Student: How can an antibody fit a site where hydrophobic side chains lie among acidic and basic ones?

The target, the PTS system glucose subfamily IIA subunit of Enterococcus aquimarinus, is: MILFGLKRKETYVAFMAGKVLPLEMVKDPVFSKKIMGDGFAIEPTNGEVVAPCDGEIVTVFPTGHAYGLREKNGREILIHLGIDTVELKGKGFKPFVTEGQKVKAGDRLAEMDLELVKEAGKFTTSMLLFTTGEQVEVLKENQVVEINEKAVIQVK

The starting antibody Fv is: VH: QVQLKESGPGLVAPSQSLSITCTVSGFSLEDSRVHWVRQPPGKGLEWLGIIYGGGNTNYDSALMSRLSISKDNSKSQVFLKMNSLQSTDTAMYYCASRYVTGPHLLHYWGQGTLVTVSA VL: DVLMTQTPLSLPVSLGDQASISCRSSQIYKLLEFIRKFEWYLQKPGQSPKLLIYKKFKRYSGVPDRFSGSGSGTDFTLKISGVEAEDLGVYYCFQSVVILKTFGGGTQLEIK

Co-folded model of the target and the binder:
Amino acid sequence: MILFGLKRKETYVAFMAGKVLPLEMVKDPVFSKKIMGDGFAIEPTNGEVVAPCDGEIVTVFPTGHAYGLREKNGREILIHLGIDTVELKGKGFKPFVTEGQKVKAGDRLAEMDLELVKEAGKFTTSMLLFTTGEQVEVLKENQVVEINEKAVIQVK
Amino acid sequence: QVQLKESGPGLVAPSQSLSITCTVSGFSLEDSRVHWVRQPPGKGLEWLGIIYGGGNTNYDSALMSRLSISKDNSKSQVFLKMNSLQSTDTAMYYCASRYVTGPHLLHYWGQGTLVTVSA
Amino acid sequence: DVLMTQTPLSLPVSLGDQASISCRSSQIYKLLEFIRKFEWYLQKPGQSPKLLIYKKFKRYSGVPDRFSGSGSGTDFTLKISGVEAEDLGVYYCFQSVVILKTFGGGTQLEIK
Repeated sequence: MILFGLKRKETYVAFMAGKVLPLEMVKDPVFSKKIMGDGFAIEPTNGEVVAPCDGEIVTVFPTGHAYGLREKNGREILIHLGIDTVELKGKGFKPFVTEGQKVKAGDRLAEMDLELVKEAGKFTTSMLLFTTGEQVEVLKENQVVEINEKAVIQVK
Repeated sequence: QVQLKESGPGLVAPSQSLSITCTVSGFSLEDSRVHWVRQPPGKGLEWLGIIYGGGNTNYDSALMSRLSISKDNSKSQVFLKMNSLQSTDTAMYYCASRYVTGPHLLHYWGQGTLVTVSA
Repeated sequence: DVLMTQTPLSLPVSLGDQASISCRSSQIYKLLEFIRKFEWYLQKPGQSPKLLIYKKFKRYSGVPDRFSGSGSGTDFTLKISGVEAEDLGVYYCFQSVVILKTFGGGTQLEIK
């Protein structure tokens, strides 16, 4: 049943606590040029990672540094923890989900050990990308947000 | 039974526009992604663009100024429009769909429609 | 743009041989999804392309198990154990990791 005239609420919560950045500020051209899609980044203050929305987990990388999520509306999201962190071969990452698992916004996805990543010489900057090509407005640019904080972005 | 079928103009003069319709049966366009791909005679496959279930589009960077992809979900039709045709736009044009339902991927191609750009 | 370079361009075989086709991407993938968004297609003469391998080297429905994919980083391989006449045609690799999708240039599998 569709409630005519009501906008489906497309709520995305902050997947980590930290400073919200536009993708253009990410220190890697693959992300900053939006080659993989539009989205936003967080410079994290805490390593806890949660689902930004309801959906199904379609990918958990064996290294635990990245997670693919498909929403019921067909949007696909990639959450990528840190930069060049695939090179850590799983060190510093603990997944809490498996492929095929249904999740709700705020369900725990992963933990990233921020100190380990920094000591290995890697950036902890983490990204949320819409790999299905949606355009994103960042509502809280340069603000520090808490995990699960609402209204950080809006899909245009 | 799932089918895709392209319908195009066949012969088109240079500088004119191309319009091709891809008619899809067997599943909902609201839940599928449709790619457009072309193949010049004797050559390889060239990706042109995609339209997602929600209506977003992405185009090949070299062609994006001349391409438009749109759809009508109620008619199960996807449309390709290309402006300012040149002889190098002569190709077989395909639509291909991707539809995911639970664990299953359904991936189908139309049989293609030949478009010839000739004076 | 991600360029996909296939080798060889033409691969003559005898029936029953093993065939090996390579595809190399132009991007160094620090990114997680390439093997899950990397695909192989076969286009038989006079036909539309058909999906063979997708999503982390999974065979598409109806594809015989003599087809297998492998690879990591920038290098990917399609192998055909015991080539049959129905396997003849042009093979294409395809990446959909990034917004702008690309095919490889193709490899023609043909009988000696």

Tutor: It has to balance packing against charge. VH R33 and VL K37 form salt bridges with target E76, and VL R36 with target E99, while VL V98 and VL I99 lie against the loop around target I35. Numbering is sequential along each chain. Every structure and outcome here is a computed prediction, not a measurement. Each round starts from the best design so far, the template, and its changes carry forward only after a predicted gain.

Student: What does VL L32→G + VL E33→Y do?

Tutor: Predicted affinity falls. In the template, these CDR-L1 residues rest against target L78 and F61, respectively. Glycine removes a hydrophobic side chain and tyrosine adds bulk, but the variant has no reliable pose to show which matters.

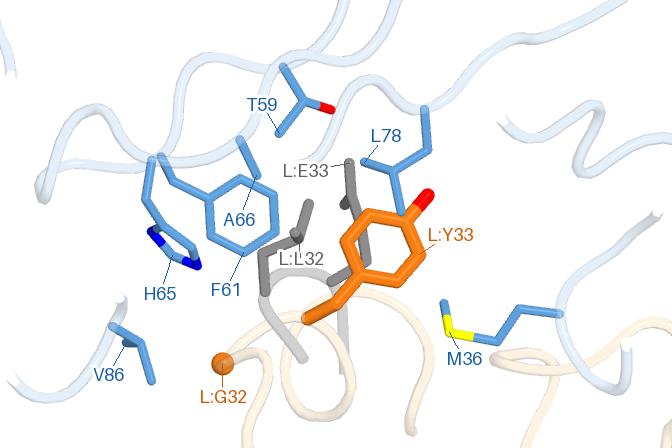
VL L32→G + VL E33→Y near target F61 and L78, with old side chains gray, new ones orange and target residues blue. Only one of the repeated predictions is pictured each time, with dashes for its possible hydrogen bonds; the text counts only contacts that most of the models share.

Student: And VH Y52→R + VL V98→Q?

Tutor: A large predicted loss. The tyrosine packs against target T132 and the valine against target I35. More polar replacements may suit those contacts poorly, though their placement is uncertain.

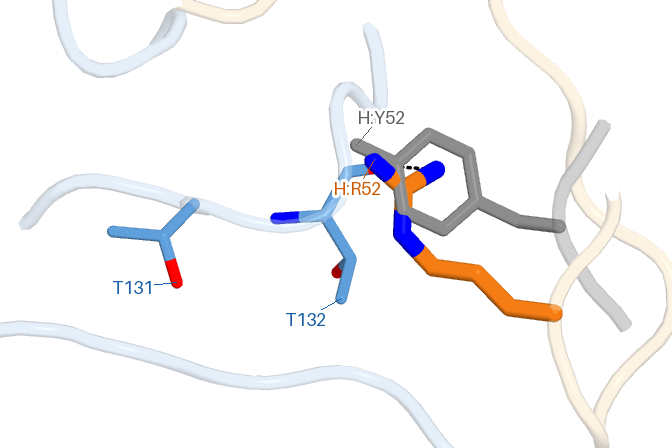
VH Y52→R beside target T131 and T132.

Student: What about VL E33→D + VL I99→P?

Tutor: Predicted affinity falls, and the pose is unclear. The isoleucine's backbone hydrogen-bonds to that of target I35, and the residue nestles against target M36, G37 and T131. Proline, rigid and lacking an amide hydrogen, could disrupt this, while aspartate may fall short of target F61.

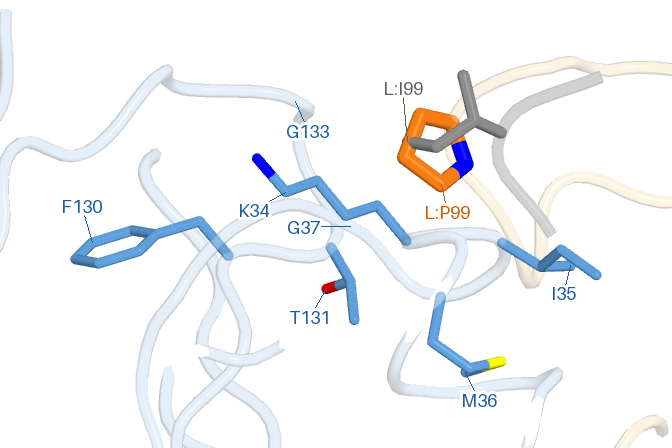
VL I99→P near target I35, M36, G37 and T131.

Student: How does VH G54→L + VL F34→Y fare?

Tutor: Predicted affinity rises, and this becomes the template. Where glycine has no stable contact, leucine in CDR-H2 reaches target N73 and R75. Neither ring at VL 34 engages the target steadily. Elsewhere, VH R33 gains a hydrogen bond to the target G74 backbone and VL Y29 meets target I35, while VL L31 leaves target V30. The added packing plausibly helps, but neither change is tested alone.

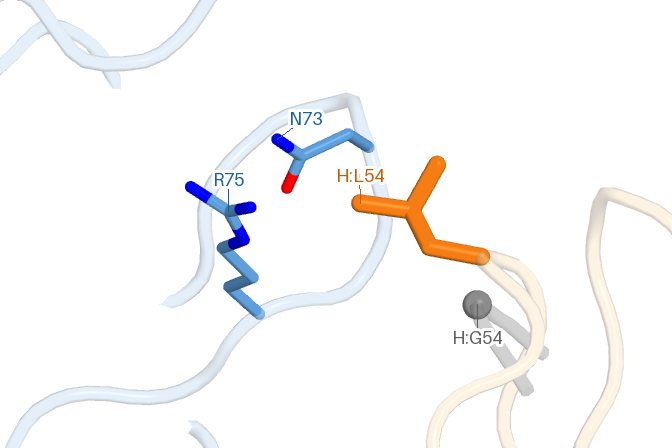
VH G54→L beside target N73 and R75.

Student: What comes of VH H104→I + VL I35→F?

Tutor: A predicted gain, so both join the template. Neither position holds a target contact before or after, which suggests an indirect effect through loop shape. VH T101 now packs against target R70, and VH R33 no longer sits close to that like charge, perhaps easing repulsion. Meanwhile, VH L54 loses target R75 and VL Y29 loses target I35.

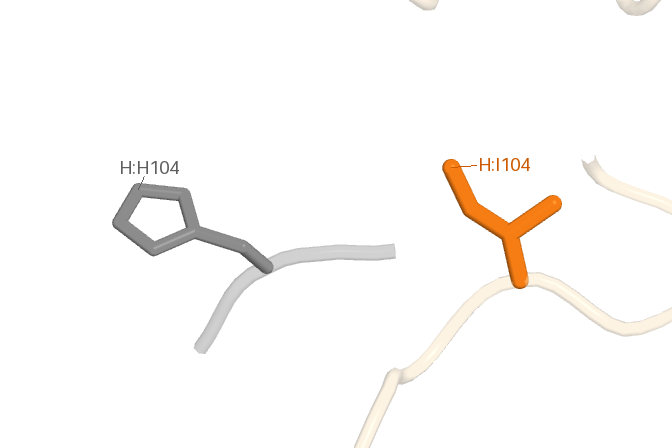
VH H104→I, with the old binder laid onto the new pose and no target residue close enough to draw.

Student: And VH G102→A + VL V98→G?

Tutor: Predicted affinity falls. VH 102 has no stable contact either way, but glycine at VL 98 only grazes target I35, M36 and T131. The pose shifts, and both VL salt bridges break. The valine may help hold the binder in register.

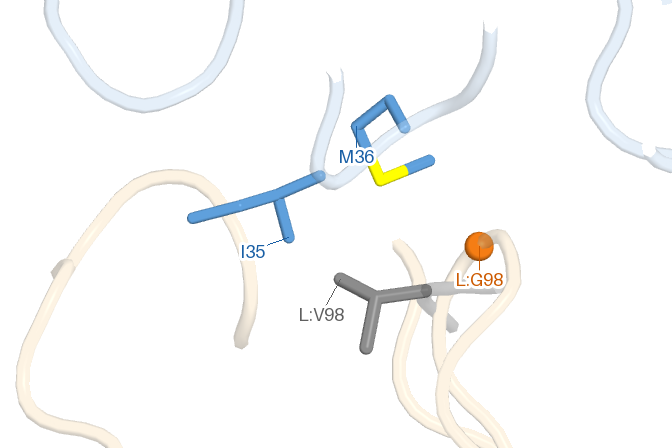
VL V98→G beside target I35 and M36.

Student: What happens with VH N58→L + VL K37→R?

Tutor: Predicted affinity falls sharply, leaving no dependable pose. The asparagine only brushes target T132 and G133, whereas the lysine pairs with target E76. Arginine keeps the charge, so its larger head may fit badly, or the leucine may be responsible.

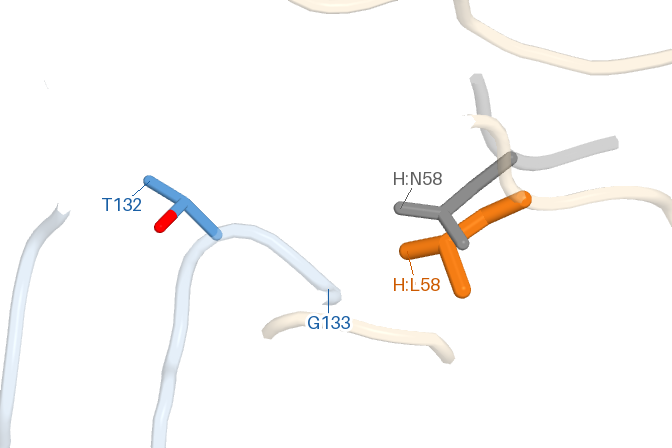
VH N58→L near target T132 and G133.

Student: How about VL L31→F + VL V98→P?

Tutor: The predicted loss is large. VL L31 has no steady contact in this template, while VL V98 lies against target I35. Proline could distort CDR-L3 and phenylalanine could crowd the interface, but the complex is too uncertain to tell.

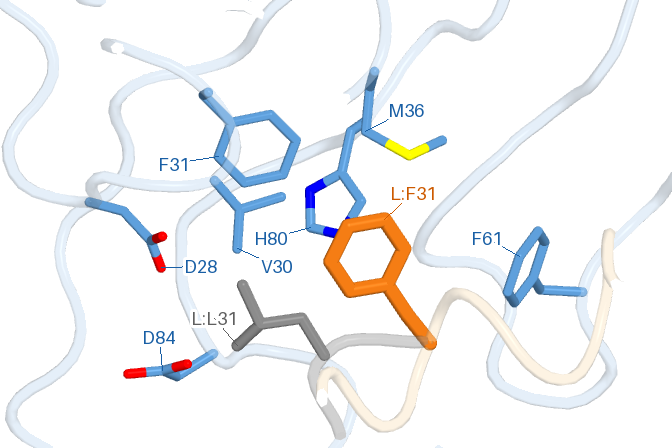
VL L31→F near target V30, F31 and F61.

Student: What does VH T101→Y + VL I99→R give?

Tutor: A steep fall in predicted affinity, without a trustworthy pose. Tyrosine may be too large where threonine meets target R70, and arginine brings a charge to the isoleucine's snug place by target M36.

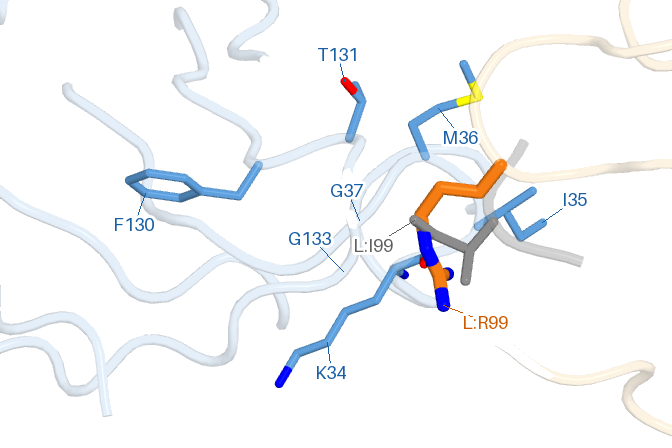
VL I99→R near target M36, G37 and T131.

Student: And VH V100→W + VL E33→Y?

Tutor: Predicted affinity falls a long way. The valine skims target R70, G74 and E76, and the glutamate rests on target F61 and V86. Neither new ring can be placed reliably; there may be too little room.

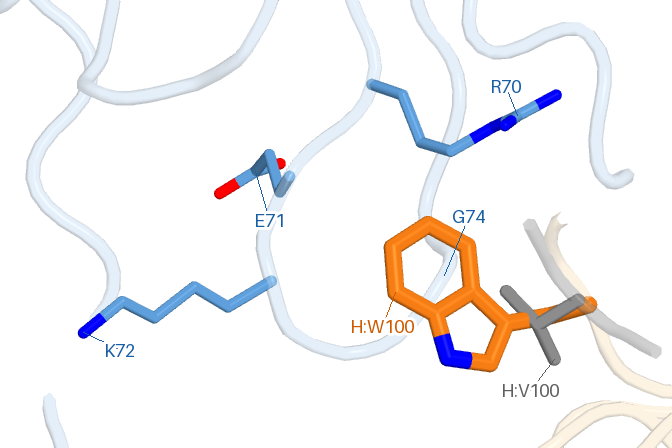
VH V100→W near target R70 and G74.

Student: What about VH L54→K + VL I99→V?

Tutor: That brings a large predicted loss. Lysine still touches target N73, and valine keeps the backbone bond to target I35. However, the packing against target M36, G37 and T131 disappears, as does that of VH T101 against target R70. Isoleucine's extra carbon seems to matter, though lysine's charge near target R75 could also hurt.

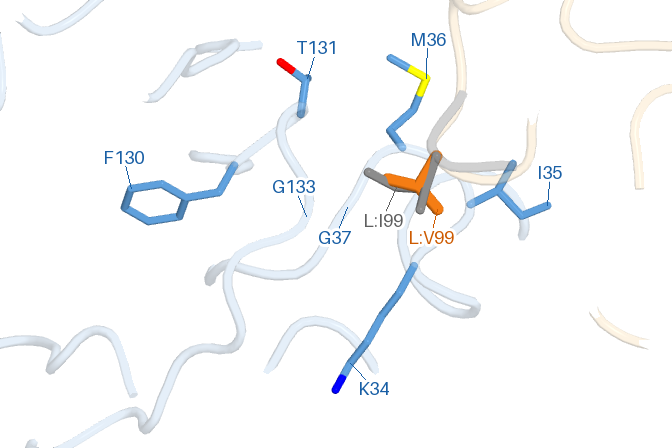
VL I99→V near target I35, M36, G37 and T131.

Student: How does VH Y52→V + VH T101→A turn out?

Tutor: Predicted affinity falls. Valine scarcely reaches target T132, where the ring sits in the template, and alanine trades packing against target R70 for a backbone hydrogen bond. The binder shifts, separating VH L54 from target N73, while VH R33 loses target E76 and nears the positive target R75. The smaller side chains may brace the pose less well.

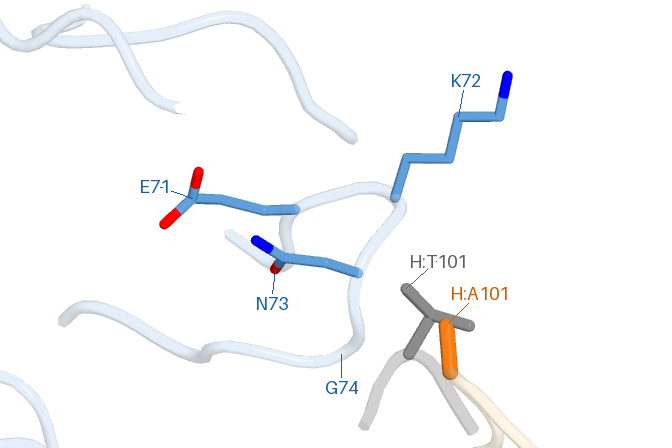
VH T101→A near target K72, N73 and G74, with the old binder laid onto the new pose.

Student: And VH L54→G + VL E33→K?

Tutor: Predicted affinity falls steeply. The restored glycine swaps packing for a backbone bond with target N73, and lysine abandons target F61 and V86. VL F35 and VL Y34 take up those two contacts, but VL I99 loses target T131. Charge reversal may rearrange CDR-L1, although the leucine's removal could contribute too.

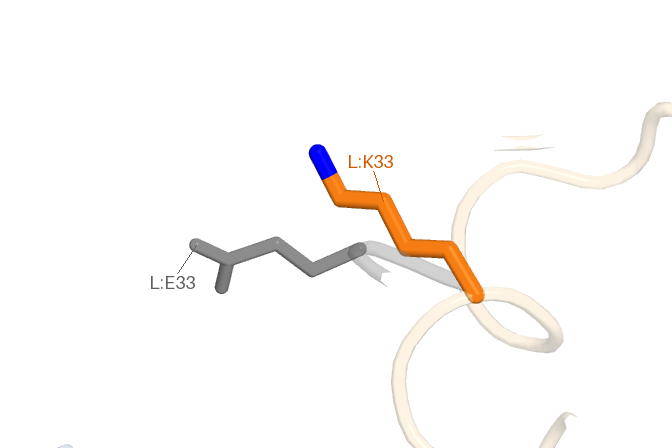
VL E33→K, with the old binder laid onto the new pose and no target residue close enough to draw.

Student: What follows from VH R33→I + VH Y52→K?

Tutor: A large predicted loss, with a shifted pose. Isoleucine keeps neither the salt bridge to target E76 nor the hydrogen bond to target G74. Lysine replaces ring packing with a bond to the target T132 backbone, while VH N56 loses its own bond there. That exchange apparently cannot compensate.

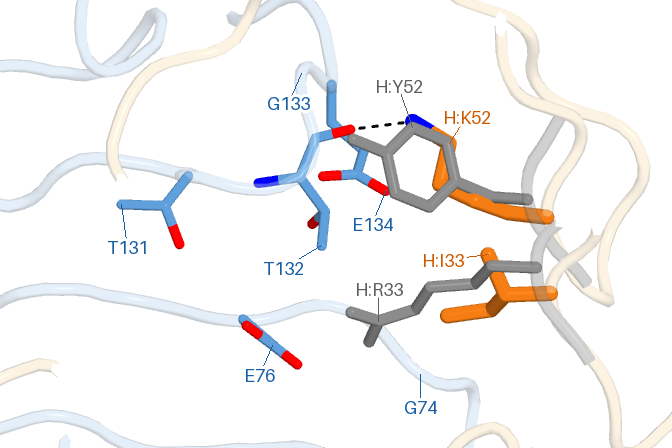
VH R33→I + VH Y52→K near target G74, E76 and T132.

Student: What about VH V100→Y + VL V98→L?

Tutor: Predicted affinity falls sharply. Both valines give way to larger residues, one near target R70 and the other against target I35. Crowding is plausible, but no credible pose confirms it.

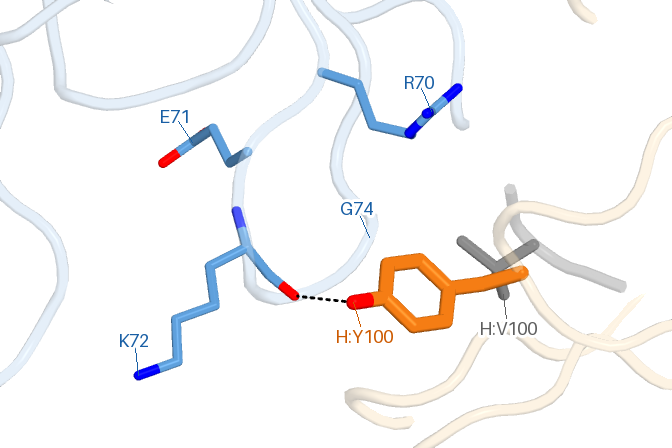
VH V100→Y near target R70 and G74.

Student: And VH R33→Q + VL K37→H?

Tutor: A predicted loss. Both salt bridges to target E76 go: glutamine only brushes target G74 and T132, and histidine has no steady partner. VH R98 pairs with target E76 instead, which may cushion the effect.

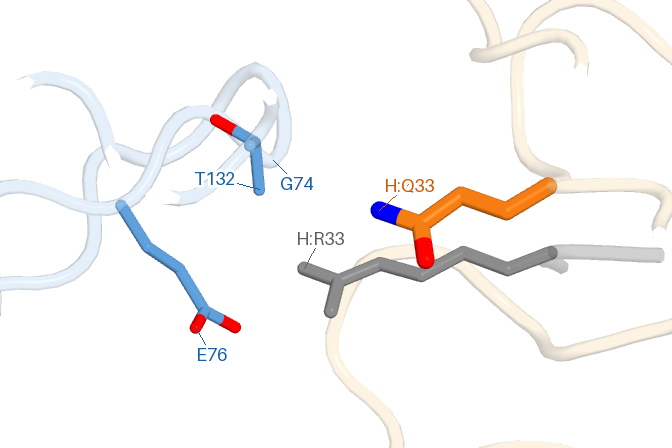
VH R33→Q near target G74, E76 and T132.

Student: What does VH N56→D + VL I99→F do?

Tutor: Predicted affinity falls heavily, and the pose is unresolved. The asparagine hydrogen-bonds to the target T132 backbone, and aspartate's side chain cannot donate such a bond. Phenylalanine may also overfill the isoleucine's space by target M36, G37 and T131.

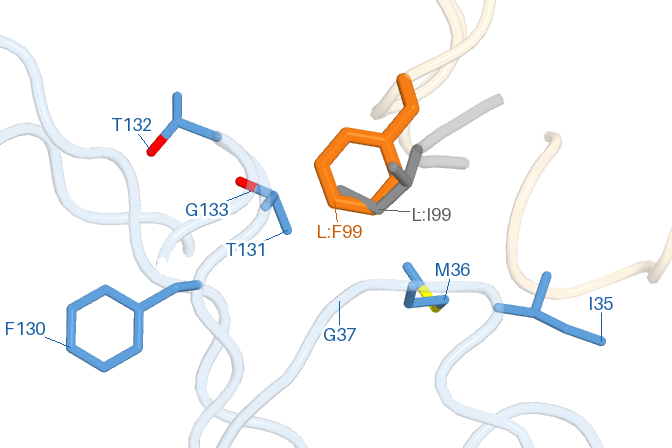
VL I99→F near target M36, G37 and T131.

Student: Which design comes out best overall?

Tutor: The one carrying VH G54→L + VH H104→I + VL F34→Y + VL I35→F. Its predicted gain over the start is large, though its modelled interface is only moderately certain.

Its sequence is: VH: QVQLKESGPGLVAPSQSLSITCTVSGFSLEDSRVHWVRQPPGKGLEWLGIIYGLGNTNYDSALMSRLSISKDNSKSQVFLKMNSLQSTDTAMYYCASRYVTGPILLHYWGQGTLVTVSA VL: DVLMTQTPLSLPVSLGDQASISCRSSQIYKLLEYFRKFEWYLQKPGQSPKLLIYKKFKRYSGVPDRFSGSGSGTDFTLKISGVEAEDLGVYYCFQSVVILKTFGGGTQLEIK

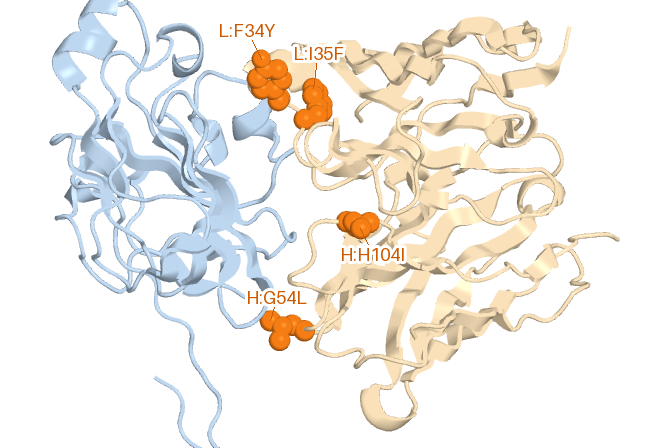
The final complex, with the target pale blue, the binder pale orange and side chains that differ from the start as orange spheres.

Student: So what does this target want from a binder?

Tutor: The predictions favor positive partners for its glutamates: VH R33 and VL K37 for target E76, and VL R36 for target E99. At target I35 to G37, they favor branched hydrophobic residues of closely matched size, VL V98 and VL I99, with the backbone hydrogen bond intact. Around these, VH Y52 offers target T132 a ring and VH N56 offers it an amide, VH L54 covers target N73, VH T101 meets target R70, and VL E33 lies against target F61 and V86.

Because the changes come in pairs, each preference is an inference. Still, the predictions argue against removing those positive charges, putting large rings at VH 100 or VL 33, reversing the charge at VL 33, and altering size, polarity or backbone freedom at VL 98 and VL 99.